# Building a Minibinder Against a DUF2220 Domain-Containing Protein

The binder covers a mixed surface on its target, a DUF2220 domain-containing protein from *Caedibacter taeniospiralis*. One part is a β-strand that pairs with a strand of the binder. Beside it lies a largely nonpolar helical face with several aromatic side chains, and next to that runs the loop at the start of the target chain. The binder is a 74-residue minibinder with three helices, a short strand and a loop-like tail. All structures and all changes in binding here are computed, not measured.

Target sequence: MPQIKQNLQNVFFTENEINFLCFPRLKHSLVIFGAGYGFENLAQITWLHNVNIYYWGDIDSHGFAILDQLRTKLPQVKSLLMDEKTLLSHKEFWGEEPKPEHRVLSRLTNDELDLYQKLTSNVYGKNVRLEQEKVSYTALIGSIKCNALQFIGVILWS

Starting design: MKRTFKERAERIRKAREEGKKVSPEEFDRQMKALQERTKNAKTDDEYLDAFSDQLVLLGSNFAIKLNLDEEDYQ

Predicted complex (target, then binder):
């Protein structure tokens, strides 16, 4: 009988290649870019349901729609840097979302839903969005530290 | 051990570079088979081979970055 088991603890989904390439090296971690519509296939992986899962998308209506859809199969997913604090601390990088989503999203946390509703109701301005690649590296490192994750030295490409 | 940690890690990296995607249906069939191999493994080598093959399949179908080290498999 085997004496060892897999030691992955954290999985990160990114929607942008720049964020994937620049993502810091963390112990016991897997970073996935390009899942797109492939998360259904990923959800069959049994060990994936027993790890911490983070989703980092754009702060816009479509980013929250993807998060909601991801949670249909992976309900434990936590959003990363998709909060009002991040949005408000990056105002110089705000853009306009071209074709916003307006569907009711039932799988958001209260804070996520509040932000989604403010975005779709133009509380911050017309179709305001913050693309994930515009979020500062300092904000990313801070969020990682708040989640007590361990770095593996300097960031290197896989 | 049949393969070293370094050899397993290199197979995963190489799969990412080669990018031999399969259809969603074929991915599901291969992953299901690999999970059965992982579940039915009788030795550490069999377990590590089956699990690393799951990561190889992931790396060939998605862009991945993996941060494993030798102590993770002791």
């Amino acid at each position: 009988m085997p004496q060892i088991k897999q030691n992955l603890q954290n999985v990160f989904f990114t929607e942008n290649e720049i964020n994937f390439l620049c993502f810091p090296r963390l112990k016991h971690s897997l970073v996935i870019f390009g899942a797109g519509y492939g998360f259904e296939n990923l959800a069959q992986i049994t060990w994936l349901h027993n790890v911490n899962i983070y989703y980092w998308g754009d702060i816009d209506s479509h980013g929250f729609a993807i998060l909601d859809q991801l949670r249909t199969k992976l309900p434990q997913v936590k959003s990363l840097l998709m909060d009002e604090k991040t949005l408000l601390s990056h105002k110089e990088f705000w853009g306009e979302e071209p074709k916003p989503e307006h569907r009711v999203l039932s799988r958001l946390t209260n804070d996520e839903l509040d932000l989604y509703q403010k975005l779709t109701s133009n509380v911050y301005g017309k179709n305001v969005r913050l693309e994930q690649e515009k979020v500062s590296y300092t904000a990313l490192i801070g969020s990682i530290k708040c989640n007590a994750l361990q770095f593996i030295g300097v960031i290197l490409w896989s | 051990m049949k393969r070293t940690f370094k050899e397993r890690a290199e197979r995963i990296r190489k799969a990412r570079e080669e990018g031999k995607k399969v259809s969603p249906e074929e991915f599901d069939r291969q992953m299901k088979a690999l999970q059965e191999r992982t579940k039915n493994a009788k030795t550490d080598d069999e377990y590590l081979d089956a699990f690393s093959d799951q990561l190889v399949l992931l790396g060939s179908n998605f862009a991945i970055k993996l941060n494993l080290d030798e102590e993770d498999y002791q």

In the starting design, binder strand residues A63, K65 and N67 pair through their backbones with target residues H28 to F33. Helix 2 faces the target's N41 to T46, and helix 3 runs between target W47 and the opening loop, P2 to Q6.

## Round 1: Q35H and Y47H

This pair of substitutions is less likely to bind, by the model, so the starting design remains the working design. Q35, on helix 2, hydrogen-bonds through its side chain to T46 and to the backbone of Q44 and T46. Y47, on helix 3, lies against the target's P2, I4, K5 and Q6. The model gives no reliable placement for either histidine. Histidine is a different shape from glutamine and smaller than tyrosine, so both sets of contacts may suffer, but the two effects cannot be separated.

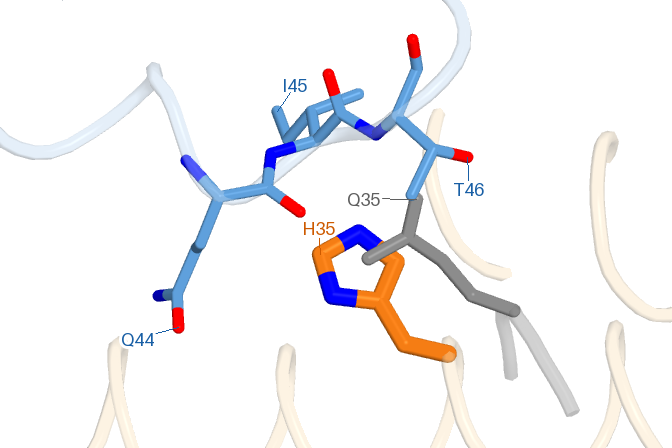
Q35H near target residues Q44, I45 and T46, with the old side chain in gray, the new one in orange and the target's residues in blue. Dashes in these pictures mark polar contacts in a single prediction; the text follows the consensus of the predictions, so the two can differ.

## Round 2: Q54E and Y73E

Predicted binding is weaker with these two glutamates, and the working design is unchanged. Q54, on helix 3, hydrogen-bonds to the target's W47, while Y73, in the tail, only grazes I4. The variant's own contacts cannot be read with confidence. Both substitutions add negative charge, and Y73E also removes an aromatic ring near a nonpolar residue, which plausibly costs binding.

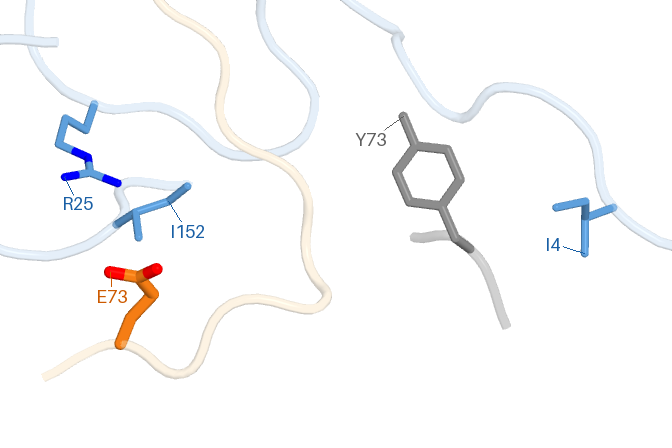
Y73E, laid onto the earlier design's pose, near target residues I4, R25 and I152.

## Round 3: L55R and A63M

Together these substitutions are predicted to be harmful, and neither is kept. L55, on helix 3, sits lightly against the target's W47. A63, at the start of the binder's strand, touches F20 and F33 and pairs with F33 through its backbone. The new side chains have no dependable modelled position. A charged arginine beside W47 is one plausible problem, though the pair does not show which change matters more.

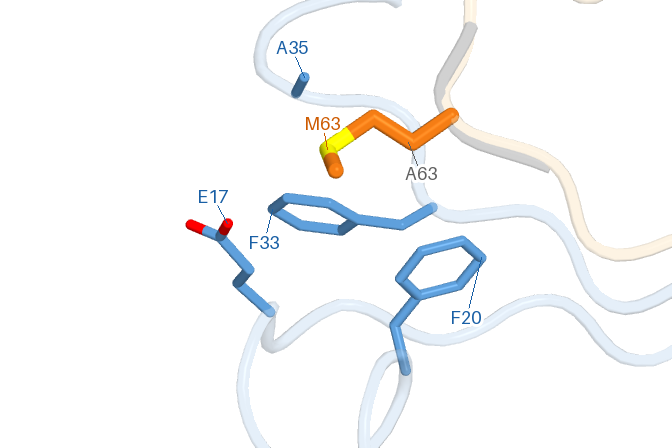
A63M near target residues E17, F20, F33 and A35.

## Round 4: D28N and F62Y

This double substitution is much more likely to bind, by the model, and becomes the new working design. N28, on helix 2, keeps the hydrogen bonds that D28 makes to the target's N41 and Q44. At 62, in the loop before the strand, tyrosine stays against I32 and L42, adds contact with G34 and Y37, and hydrogen-bonds to the backbone of G38. Nearby, N61 and the backbone of V22 gain hydrogen bonds to Y37. Tyrosine's hydroxyl offers polar contact that phenylalanine cannot, but D28N may contribute too.

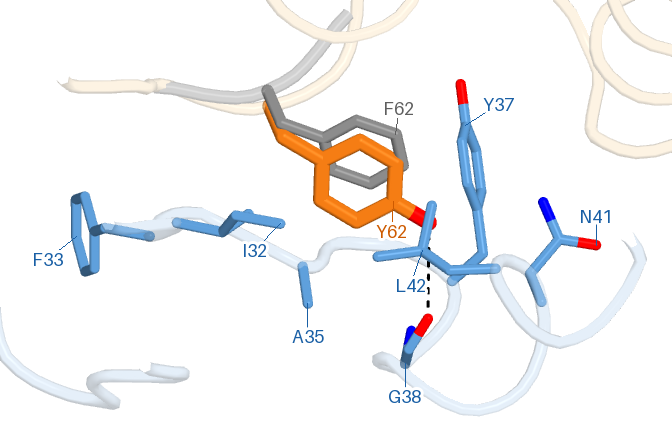
F62Y near target residues I32, F33, A35, Y37, G38, N41 and L42.

## Round 5: M31T and Q35D

The pair is predicted to destabilize the complex, so the working design stands. T31 still touches the target's Q44 and I45, as M31 does. D35 keeps its hydrogen bonds to T46 but loses the one to the backbone of Q44. Aspartate is shorter than glutamine and negatively charged, which may explain the lost reach, although M31T could also carry some of the cost.

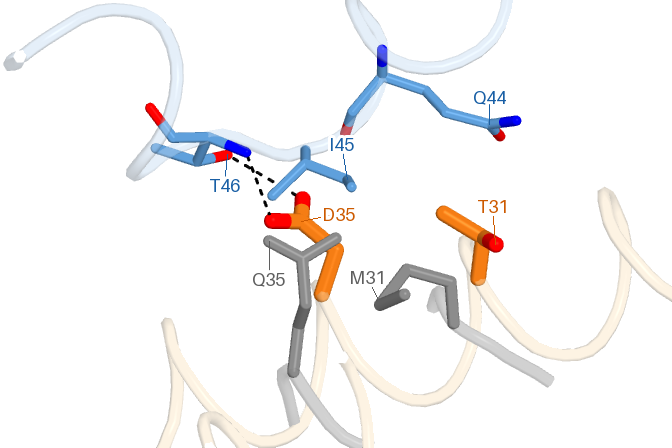
Q35D and M31T near target residues Q44, I45 and T46.

## Round 6: K42V and Q54F

Predicted binding is far weaker here, and both substitutions are dropped. K42, in the loop between helices 2 and 3, pairs with the target's M1 through its backbone. Q54 hydrogen-bonds to W47. Neither replacement has a trustworthy modelled contact. Phenylalanine cannot replace glutamine's side-chain hydrogen bond, a likely but unproven part of the loss.

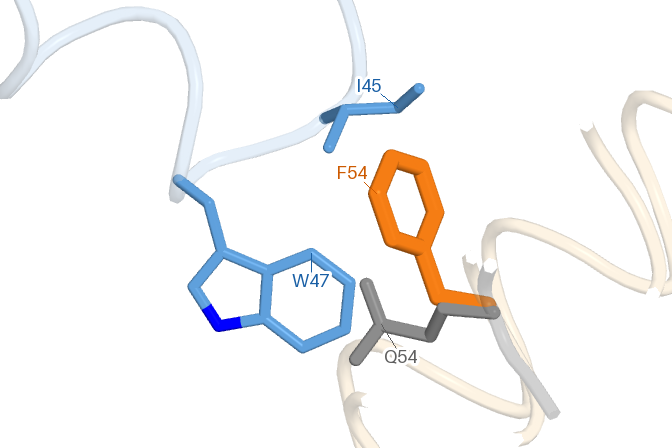
Q54F near target residues I45 and W47.

## Round 7: D44Y and N67D

These substitutions are predicted to be harmless together, with no real gain, and the working design does not change. D44, at the start of helix 3, hydrogen-bonds to the backbone of the target's Q3 and I4; Y44 keeps only contact with I4. On the strand, D67 gives up N67's hydrogen bond to S29 and its backbone pairing with H28 and S29, but forms a salt bridge with R25. That charge pairing may offset some of what is lost.

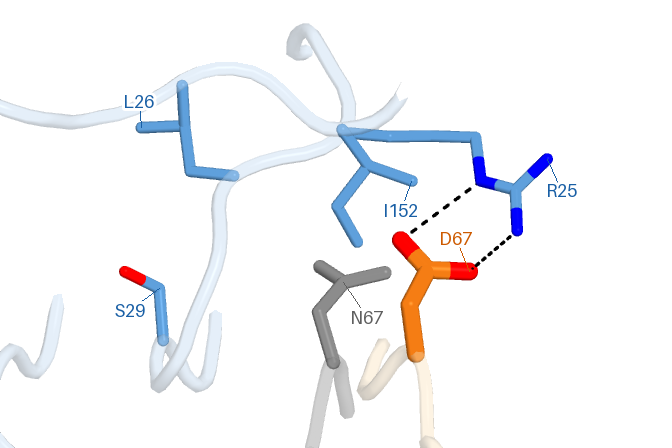
N67D near target residues R25, L26, S29 and I152.

## Round 8: F27Y and K65Y

By the model, this pair is far less likely to bind, and the working design is retained. F27, on helix 2, rests on the target's L42; Y27 has only weak contacts there. K65, mid-strand, reaches the backbone of F20, L21 and F23 with its side chain. Y65 loses those hydrogen bonds, although it gains one to R25 and keeps its backbone pairing with V31. Tyrosine lacks lysine's positive charge, which may matter at this spot, but F27Y is not excluded as a cause.

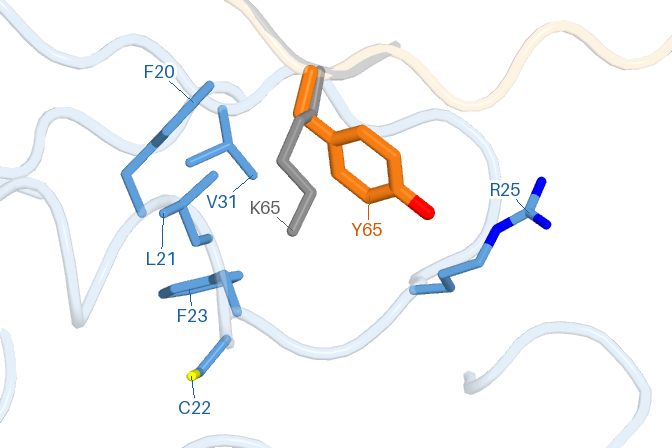
K65Y near target residues F20, L21, C22, F23, R25 and V31.

## Round 9: A9Q and K21R

Predicted binding is stronger with this pair, which carries forward as the working design. Residue 9, on helix 1, has no steady contact with the target before or after. K21, in the loop between helices 1 and 2, comes only loosely near Y37, whereas R21 lies against Y37 and hydrogen-bonds to the backbone of A35. Arginine's broad, charged end group suits such mixed contacts, so K21R is the easier change to explain, though the two are not tested apart.

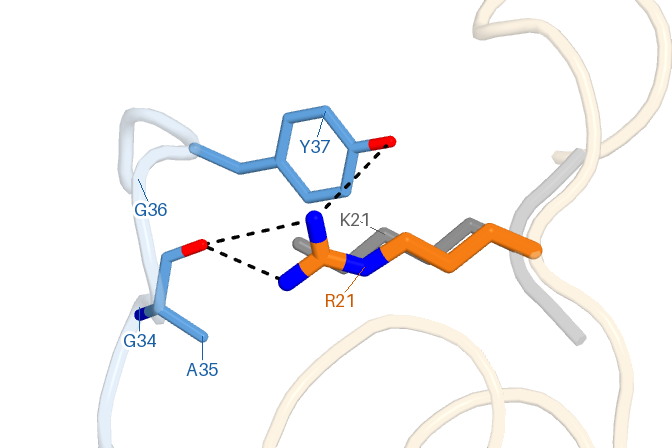
K21R near target residues G34, A35, G36 and Y37.

## Round 10: R16E and L68I

The model sees essentially no change in binding, and the working design stays. Residue 16, on helix 1, does not steadily touch the target in either form. L68, just after the strand, contacts the target's L8 and H28; I68 keeps L8 only. Leucine and isoleucine are similar in size and equally nonpolar, which fits the flat result.

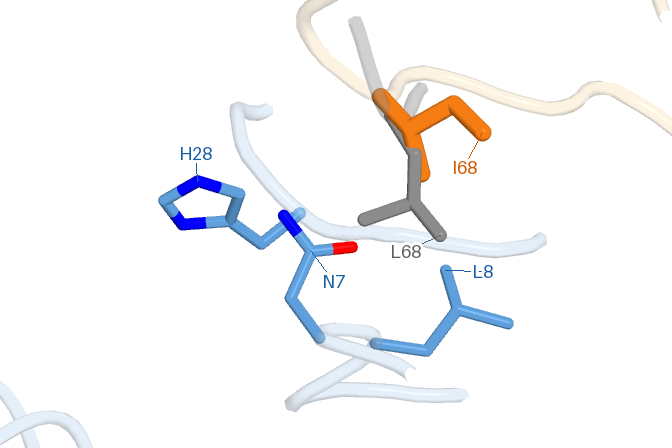
L68I near target residues N7, L8 and H28.

## Round 11: M31A and L68M

Predicted binding is about level with the working design, which is kept. A31 loses M31's contact with the target's Q44 and I45, and N28 loses its hydrogen bonds to N41 and Q44. M68 stays on L8 and exchanges H28 for N7. Methionine remains nonpolar, which probably suits L8, but the contacts do not explain why the losses on helix 2 carry so little cost.

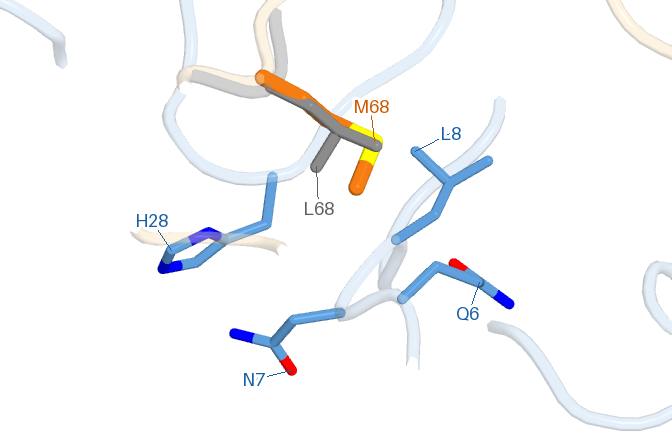
L68M near target residues Q6, N7, L8 and H28.

## Round 12: A63F and I64L

This pair is predicted to be neutral, so the working design is not replaced. F63 keeps A63's contacts with the target's F20 and F33, preserves the backbone pairing with F33 and also touches A35. L64 holds the same contacts with L30 and I32 as I64. Both new side chains are nonpolar against a nonpolar surface, consistent with the small effect.

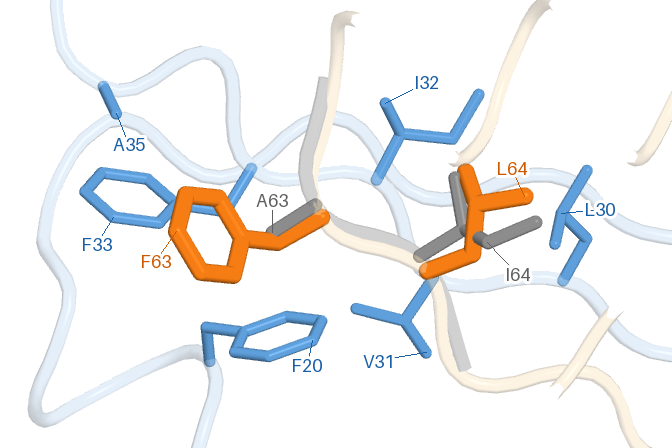
A63F and I64L near target residues F20, L30, V31, I32, F33 and A35.

## Round 13: L55V and N61D

The pair is predicted to destabilize the complex strongly, and neither substitution is adopted. L55 rests against the target's W47, but V55 no longer makes steady contact. At the end of helix 3, D61 actually sits more firmly against Y37 than N61 does. Valine is smaller than leucine, so lost contact with W47 is a plausible cause, while the added negative charge of D61 remains another.

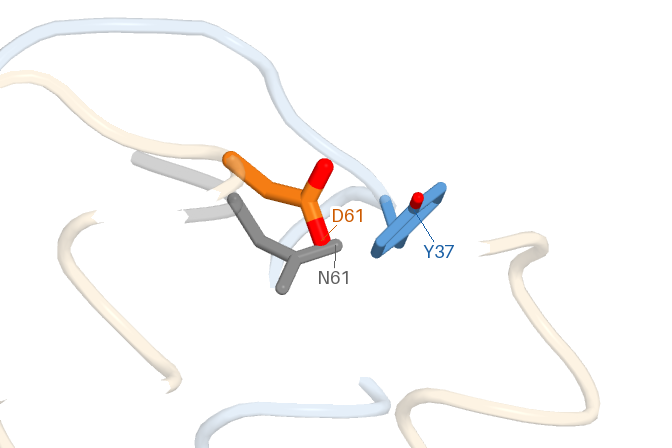
N61D near target residue Y37.

## Round 14: M31T and Q35H

These substitutions are predicted to be harmful as a pair, leaving the working design in place. T31 again keeps contact with the target's Q44 and I45. H35 still hydrogen-bonds to T46 but no longer to the backbone of Q44 or T46. Nearby, N28 loses its contacts with N41 and Q44. Histidine may not match glutamine's shape and hydrogen-bonding pattern, though M31T is again present.

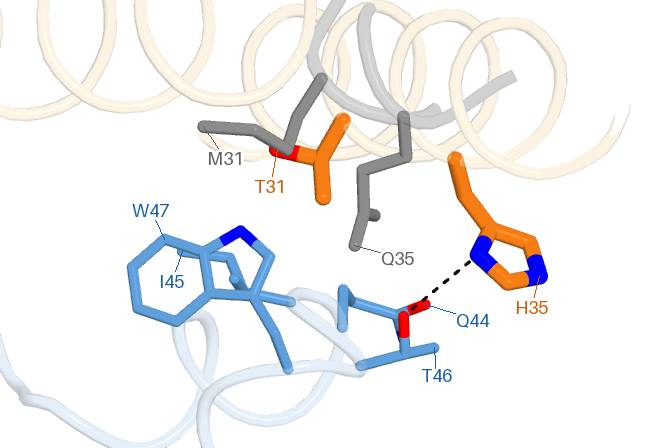
Q35H and M31T near target residues Q44, I45, T46 and W47.

## Round 15: D44A and Q74L

Binding is predicted to be about the same, and the working design remains. A44 gives up D44's hydrogen bonds to the backbone of the target's Q3 and I4 but still touches I4. L74, at the end of the tail, keeps its backbone pairing with K5 and adds contact with I4. That extra nonpolar contact may balance the polar loss.

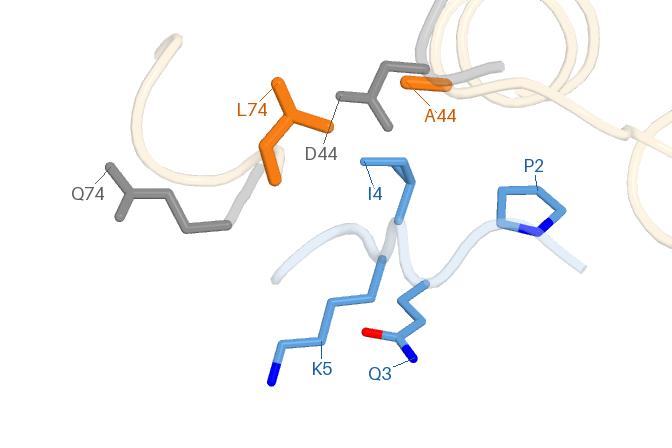
D44A and Q74L near target residues P2, Q3, I4 and K5.

## Round 16: Y62W and N67Q

Predicted binding is weaker with this pair, which is set aside. W62 still touches the target's I32, G34 and L42, but loses Y37 and hydrogen-bonds to the backbone of G34 instead of G38. Q67 retains its strand pairing but loses N67's side-chain hydrogen bonds to R25 and S29. Glutamine is longer than asparagine, which may spoil that fit; the tryptophan's share is unresolved.

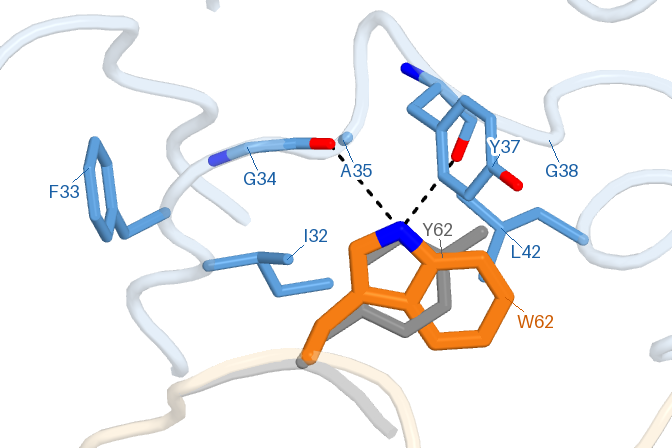
Y62W near target residues I32, F33, G34, A35, Y37, G38 and L42.

## Round 17: Q54N and N67D

The model makes this combination much less likely to bind, so the working design stands. N54 has only marginal contact with the target's W47 and loses Q54's hydrogen bond. D67 keeps its strand pairing and forms a salt bridge with R25. Since N67D is tolerated alongside D44Y in round 7, suspicion falls on Q54N: asparagine is shorter than glutamine and may not reach W47.

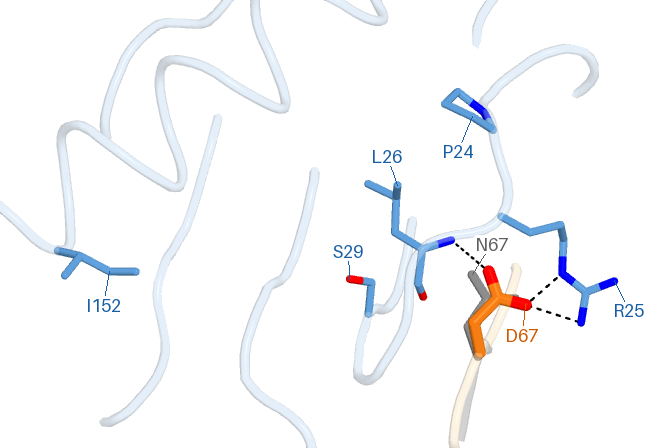
N67D near target residues P24, R25, L26, S29 and I152.

## Round 18: D44Q and F51Q

This pair is predicted to be harmful, and the working design is unchanged. Q44 loses D44's hydrogen bonds to the backbone of the target's Q3 and I4. On helix 3, Q51 gives up F51's contact with Q6 and W47 and touches I4 instead. Because D44 is replaced at little cost in rounds 7 and 15, losing an aromatic side chain beside W47 is the likelier problem, though not an isolated one.

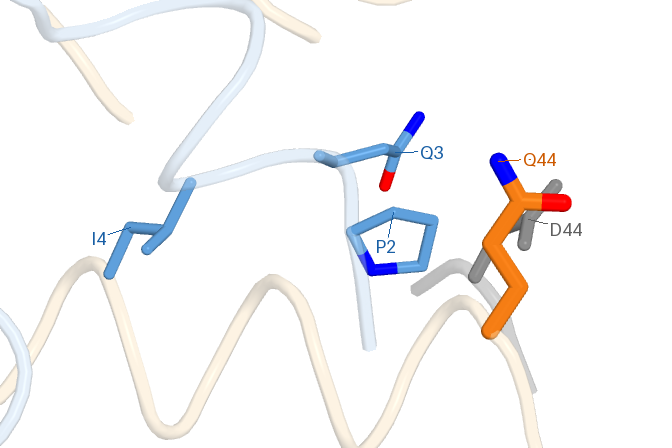
D44Q near target residues P2, Q3 and I4.

## Round 19: R16Y and Q74Y

With both tyrosines, the complex is predicted to be more stable, and this variant becomes the working design. Y16, like R16, has no steady contact with the target. Y74 preserves the backbone pairing with K5 and adds side-chain contact with K5 and N7, while D72 also settles against N7. Tyrosine's larger aromatic surface offers a likely reason, but R16Y may have an effect that the contacts do not show.

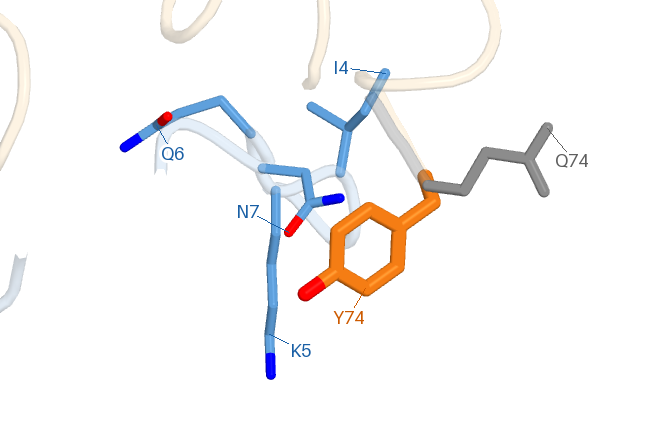
Q74Y near target residues I4, K5, Q6 and N7.

## The best design

The variant from round 19 is the best of the run. It combines A9Q, R16Y, K21R, D28N, F62Y and Q74Y, and its predicted binding is far stronger than that of the starting design.

Best design: MKRTFKERQERIRKAYEEGKRVSPEEFNRQMKALQERTKNAKTDDEYLDAFSDQLVLLGSNYAIKLNLDEEDYY

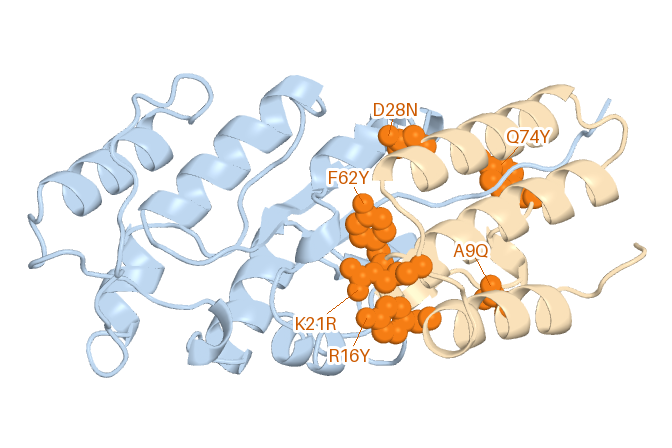
The whole complex, with the target in pale blue, the binder in pale orange and the side chains that differ from the start as orange spheres.

## What this target wants from a binder

The predictions favor a binder strand that pairs with the target's H28 to F33, with K65 reaching the backbone of F20, L21 and F23. Position 63 accepts alanine or phenylalanine, and 64 accepts isoleucine or leucine. At 67, asparagine is the safest choice; aspartate is tolerated in one pair, while glutamine appears only in a weaker one.

Near the target's Y37 and G38, a side chain that is both aromatic and polar looks favorable: Y62 arrives with a large predicted gain, though alongside D28N. Arginine at 21 also fits there, with the same caution about its partner.

Around W47, the predictions favor keeping Q54, L55 and F51. Every pair that changes one of them is predicted to bind worse, although none of these changes is tested alone. Q35 deserves similar care, since all three pairs that alter it lose ground. M31 looks more forgiving, at least as alanine.

Along the target's opening loop, position 44 tolerates tyrosine or alanine, and 68 tolerates isoleucine or methionine. A tyrosine at 74 appears useful. The choices to avoid are acidic side chains at 54 and 73, a charge at 55, and a shortened or purely nonpolar side chain at 54. These remain cautions, because each comes from a paired change.